The target is a SiaC family regulatory phosphoprotein domain-containing protein from Bacteroidota.

Target sequence: MENLHLEGSAKTPSIHFDAISGKLELKGRSIPENSVEFYKPLNDWIDAYGKEPIAETSVDVKLEYFNTSSSKCILDLFKKLEAISGSKTNVTVNWYFEEDDEDMEEAGQDYQAIISLPFKIIEVEEI

Starting minibinder sequence: SRRRRERRRDMLRRLLRFANLVVGYSEQITKAEMRELLENKFKFNGVKDEWVKEKAREVIDAVQ

All structures and binding outcomes described here are computed predictions, not measurements.

In the binder's first helix, Arg13 forms a salt bridge with target Asp103, and Leu21 rests against target Leu75 and Tyr111. Is the variant with R13H and L21V an upgrade or a downgrade for binding?

Result: A large predicted downgrade, so the starting design remains the current lead. The variant cannot be placed reliably on the target. Histidine is mostly uncharged and valine is shorter than leucine, so either replacement could cost a contact.

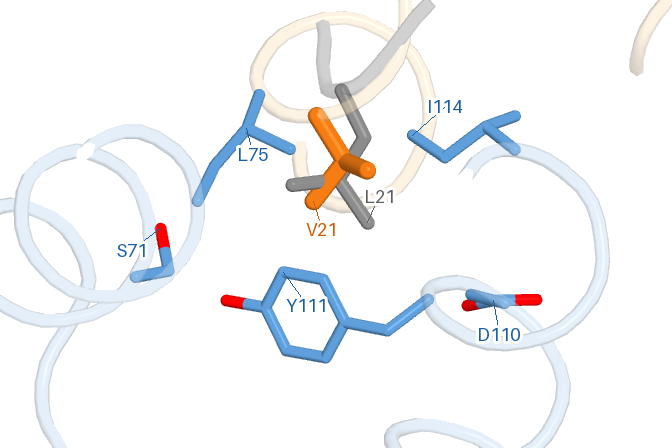
L21V near target Leu75, Tyr111 and Ile114, with the old side chain in gray, the new one in orange and target residues in blue. Each close-up shows one of several predicted models, with close polar atoms joined by dashes; the text follows the consensus of the predictions, so the two can differ.

Binder Arg17, also in the first helix, pairs with target Glu106 and Asp110 and lies against Ala107. How does the R17N variant bind compared with the current lead?

Result: It is predicted to bind about as well, and the lead is unchanged. Asn17 makes no lasting contact with the target, which suggests that the arginine's salt bridges add little overall.

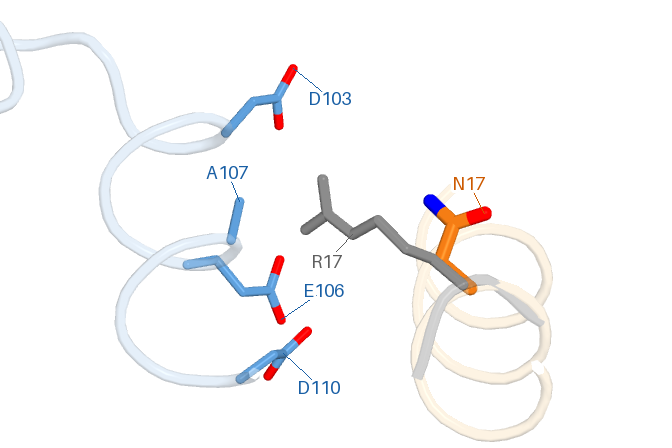
R17N beside target Glu106, Ala107 and Asp110.

Farther along that helix, Tyr25 lies against target Leu75, Lys79, Glu82 and Ile115 and hydrogen-bonds to Glu82. Would Y25H make the complex more or less stable?

Result: Far less stable in the prediction, with no dependable binding arrangement. The smaller, more polar histidine probably cannot both cover the hydrophobic surface and reach Glu82.

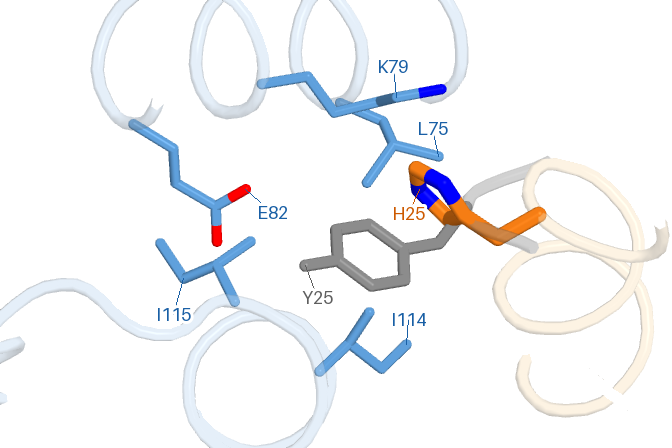
Y25H overlaid on the lead's pose, near target Leu75, Lys79, Glu82 and Ile115.

What is the binding verdict on R17K with V22P? In the binder's first helix, Arg17 bridges to target Glu106 and Asp110, while Val22 only grazes target Ile114.

Result: Strongly unfavorable, with much weaker predicted binding and no clear placement on the target. Lysine keeps the positive charge, whereas proline removes a backbone hydrogen bond and tends to kink helices. Proline is the likelier cause, though it is not tested alone.

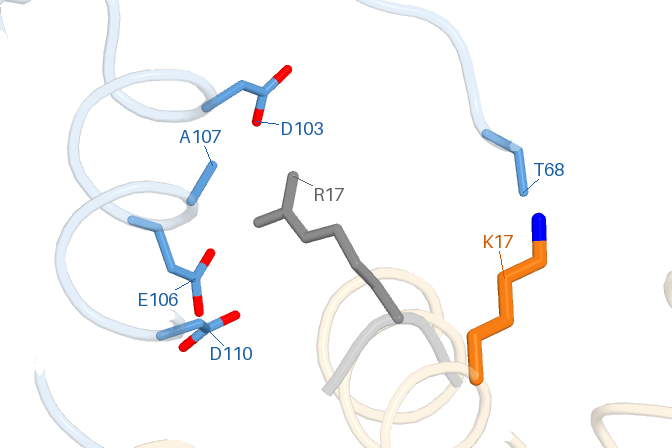
R17K overlaid on the lead's pose, near target Asp103, Glu106 and Asp110.

Gly24, in the binder's first helix, sits just within reach of target Leu75 and Lys79. Is G24V a step up or a step down?

Result: A large step down in predicted binding, leaving the complex poorly defined. There may be too little room for a branched side chain where this helix approaches the target.

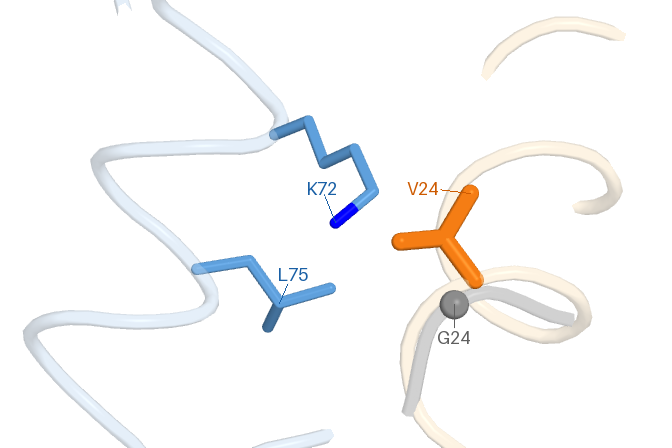
G24V beside target Lys72 and Leu75.

From the binder's second helix, Lys41 forms salt bridges with target Glu106 and Asp110. How does the K41Y variant compare with the current lead?

Result: It is expected to bind much more weakly, and its position on the target is uncertain. A neutral aromatic ring cannot form those salt bridges, so the acidic pair probably loses an important partner.

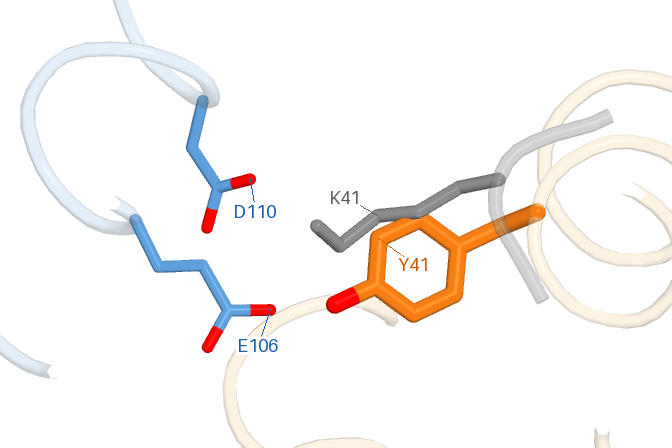
K41Y overlaid on the lead's pose, with target Glu106 and Asp110.

Binder Arg17 contacts target Glu106, Ala107 and Asp110, and its neighbor Phe18 presses against target Asp110 and Ile114. With R17F and L in place of the latter, F18L, would the complex gain or lose stability?

Result: It is predicted to lose a great deal, and no trustworthy bound structure emerges. Leucine may not fill the space left by Phe18, and a ring at position 17 may suit the acidic surroundings poorly. The two effects cannot be separated.

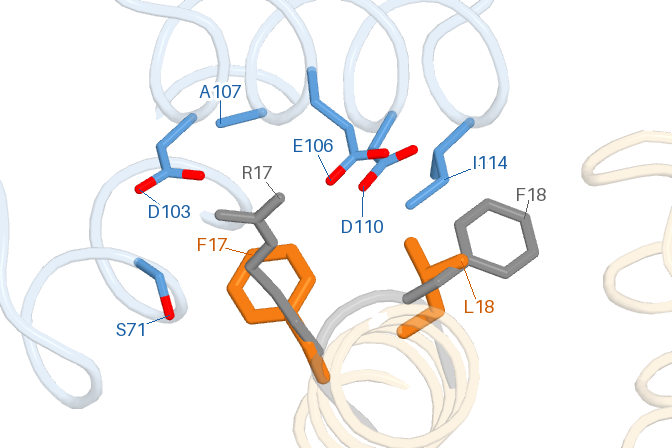
R17F and F18L near target Glu106, Ala107, Asp110 and Ile114.

What is the verdict on I29M with K41F? Ile29 lies in a binder loop and has no regular contact with the target, while Lys41 pairs with target Glu106 and Asp110.

Result: Very unfavorable for computed binding, with no settled fit. The failure resembles that of K41Y, pointing to the lost charge, although the loop replacement may contribute.

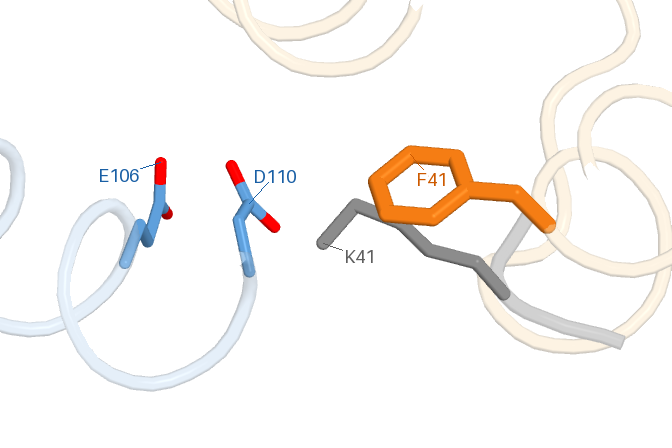
K41F beside target Glu106 and Asp110.

Binder Leu21 nestles against target Leu75 and Tyr111. Is L21N an upgrade or a downgrade?

Result: A severe predicted downgrade, with a complex too uncertain to reveal new contacts. Asparagine is close to leucine in size, but its polar amide is costly to bury. This site appears to need a hydrophobic side chain.

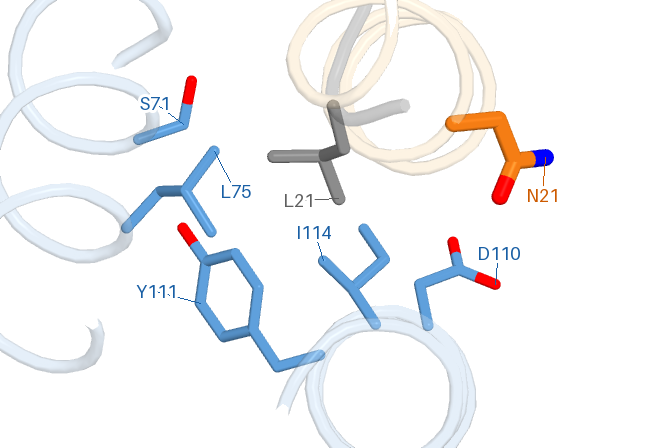
L21N near target Leu75, Tyr111 and Ile114.

Arg14, in the binder's first helix, lies along target Glu106 and forms a salt bridge with it. How does the R14F variant bind relative to the current lead?

Result: Far more weakly, by prediction, and without a reliable orientation. Phenylalanine offers bulk but no charge, so the pairing with Glu106 probably matters.

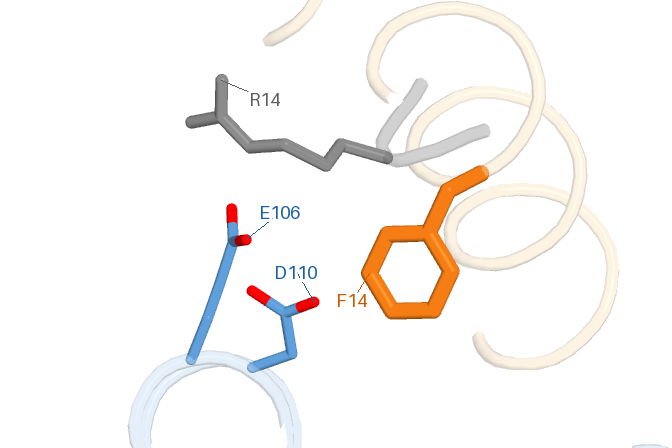
R14F overlaid on the lead's pose, with target Glu106 and Asp110.

Binder Arg14 and Arg17 both pair with target Glu106, and Arg17 also reaches Asp110. Would R14F together with R17D make the complex more or less stable?

Result: The modelled complex is much less stable and its geometry is unresolved. Aspartate could be repelled by the acidic patch, but R14F already fares very badly alone, so the effect of R17D is unknown.

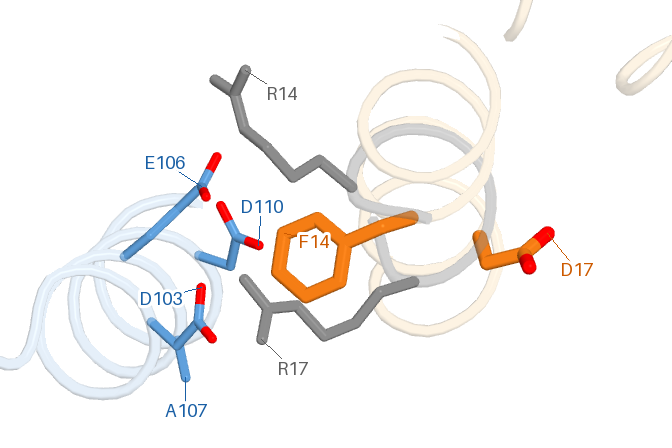
R14F and R17D overlaid on the lead's pose, near target Asp103, Glu106 and Asp110.

What is the binding verdict on R17K with E33R? Binder Arg17 bridges to target Glu106 and Asp110, while Glu33, in the second helix, has no consistent target partner.

Result: Highly favorable, with much stronger predicted binding, and this variant becomes the current lead. Lys17 holds no stable contact, and Arg33 merely brushes target Ala113. Elsewhere, binder Phe18 gains contact with Ala113 and Leu21 with target Asp110, while Arg13 loses its salt bridge to target Asp103.

These shifts do not readily explain so large a gain. Reversing the charge at position 33 may suit the target's acidic face, but neither replacement can be credited alone.

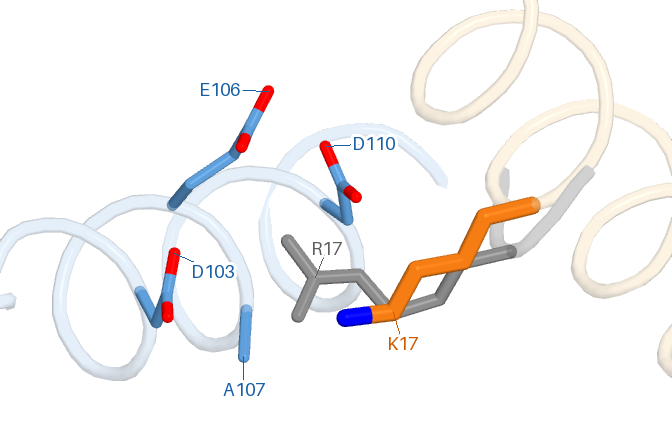
R17K near target Asp103, Glu106, Ala107 and Asp110.

Neither Asn45, in the binder's second helix, nor Val52, in its third, keeps in contact with the target. Is N45L with V52L a step up or a step down?

Result: A step up in predicted binding, and both replacements join the current lead. Leu45 lightly touches target Glu106, while Leu52 stays out of the interface. Binder Gly24 gains a backbone hydrogen bond to target Lys79, Gln28 settles against the same lysine, and Phe44 meets target Gln109. In exchange, binder Phe18 leaves Ala113, and Tyr25 gives up its contact with Leu75 and a backbone hydrogen bond to Lys79.

Leucine favors helices more than asparagine or valine does, so the pair may steady the binder and adjust how it sits.

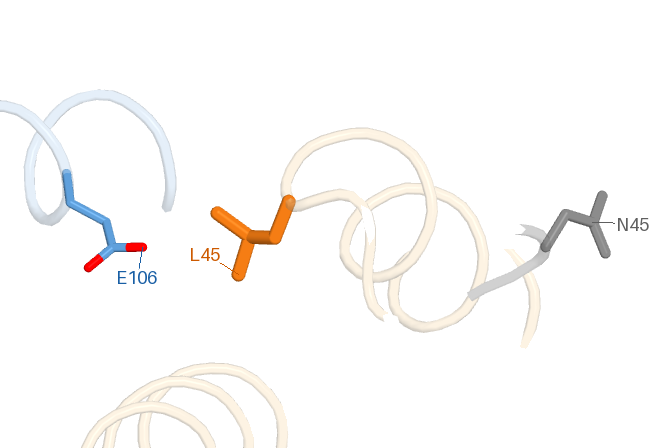
N45L beside target Glu106, with the previous binder overlaid on the new pose.

Glu27, late in the binder's first helix, makes no persistent target contact. How does the E27D variant bind compared with the current lead?

Result: It is predicted to bind more tightly and takes over as the lead. Asp27 forms a salt bridge with target Lys79. Binder Tyr25 also regains target Leu75, and binder Leu37 comes against target Ile114. Since the charge is unchanged, the shorter side chain probably positions it better.

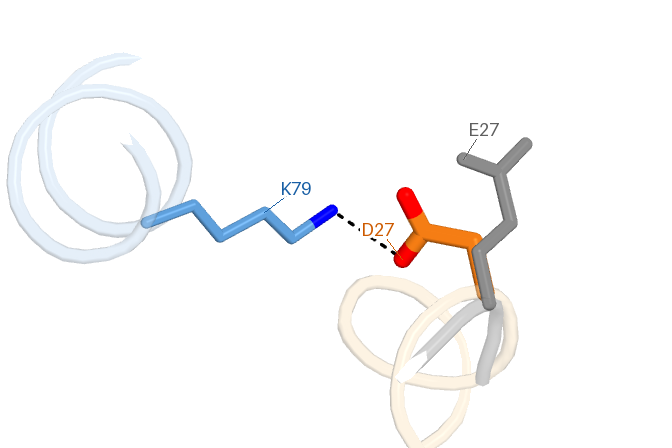
E27D beside target Lys79.

The backbone of binder Gly24 hydrogen-bonds to target Lys79, and Leu37, in the second helix, leans on target Ile114. Would G24D with L37F raise or lower the stability of the complex?

Result: Computed stability falls sharply, and the binder has no convincing placement. As with G24V, a side chain at position 24 may crowd the interface, though the larger Phe37 could also fit poorly against Ile114.

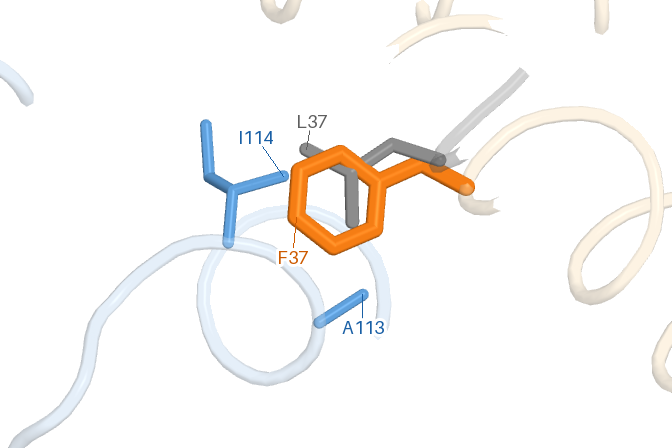
L37F near target Ala113 and Ile114.

What is the verdict on R14H with V22L? Binder Arg14 lies against target Glu106 in a salt bridge, and Val22 now rests on target Ile114.

Result: Unfavorable, with weaker predicted binding. His14 still touches Glu106, but a hydrogen bond takes the place of the salt bridge. Leu22 stays on Ile114, while binder Leu37 loses that residue and Leu21 loses target Asp110. The lost charge, the added bulk or both may be responsible.

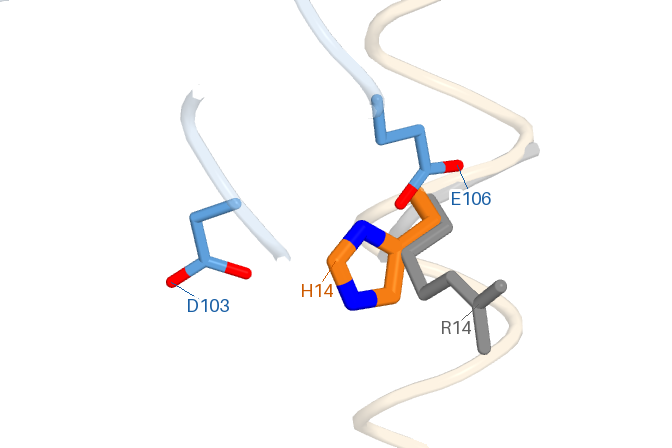
R14H near target Asp103 and Glu106.

Binder Tyr25 now contacts target Leu75, Lys79, Ile114 and Ile115 and hydrogen-bonds to Glu82, while Lys41 bridges target Glu106 and Asp110. Is Y25T with K41Y an upgrade or a downgrade?

Result: A large predicted downgrade, with no credible bound arrangement. Threonine is probably too short to span the tyrosine's site, and K41Y alone is already very damaging in the starting design.

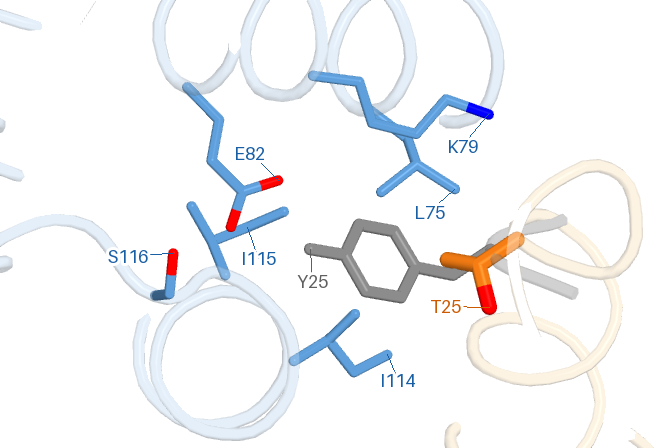
Y25T near target Leu75, Lys79, Glu82, Ile114 and Ile115.

The best design overall carries R17K, E27D, E33R, N45L and V52L. It is predicted to bind far better than the start, with a confidently modelled interface that again includes the salt bridge from binder Arg13 to target Asp103.

Final sequence: SRRRRERRRDMLRRLLKFANLVVGYSDQITKARMRELLENKFKFLGVKDEWLKEKAREVIDAVQ

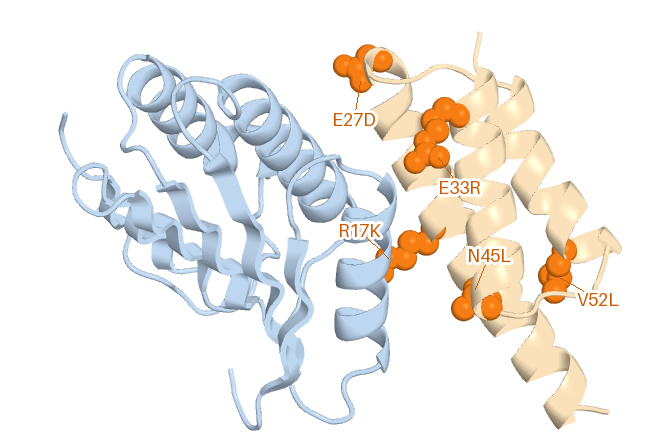
The final complex, with the target in pale blue, the binder in pale orange and side chains that differ from the start as orange spheres.

Against this target, the predictions favor a binder with a hydrophobic center flanked by complementary charges. Binder Phe18, Leu21, Val22 and Leu37 together cover the surface formed by target Leu75, Tyr111 and Ile114. Position 25 favors tyrosine, whose ring extends that cover to target Ile115 and whose hydroxyl can reach Glu82.

On one flank, the predictions favor positive side chains at binder positions 14 and 41, facing the acidic patch of target Glu106 and Asp110, with Arg13 meeting Asp103 and Phe44 resting on Gln109. On the other, target Lys79 is well served by a short acidic residue at binder position 27, the backbone of Gly24 and contact from Gln28. Position 17 appears not to need its salt bridges. Lys17 with Arg33, and Leu45 with Leu52, are favored as pairs despite little direct contact.

The predictions argue against trading the charges at binder positions 14 or 41 for aromatic rings, making position 21 polar, shrinking Tyr25 or enlarging Gly24. Proline within the first helix is probably also best avoided.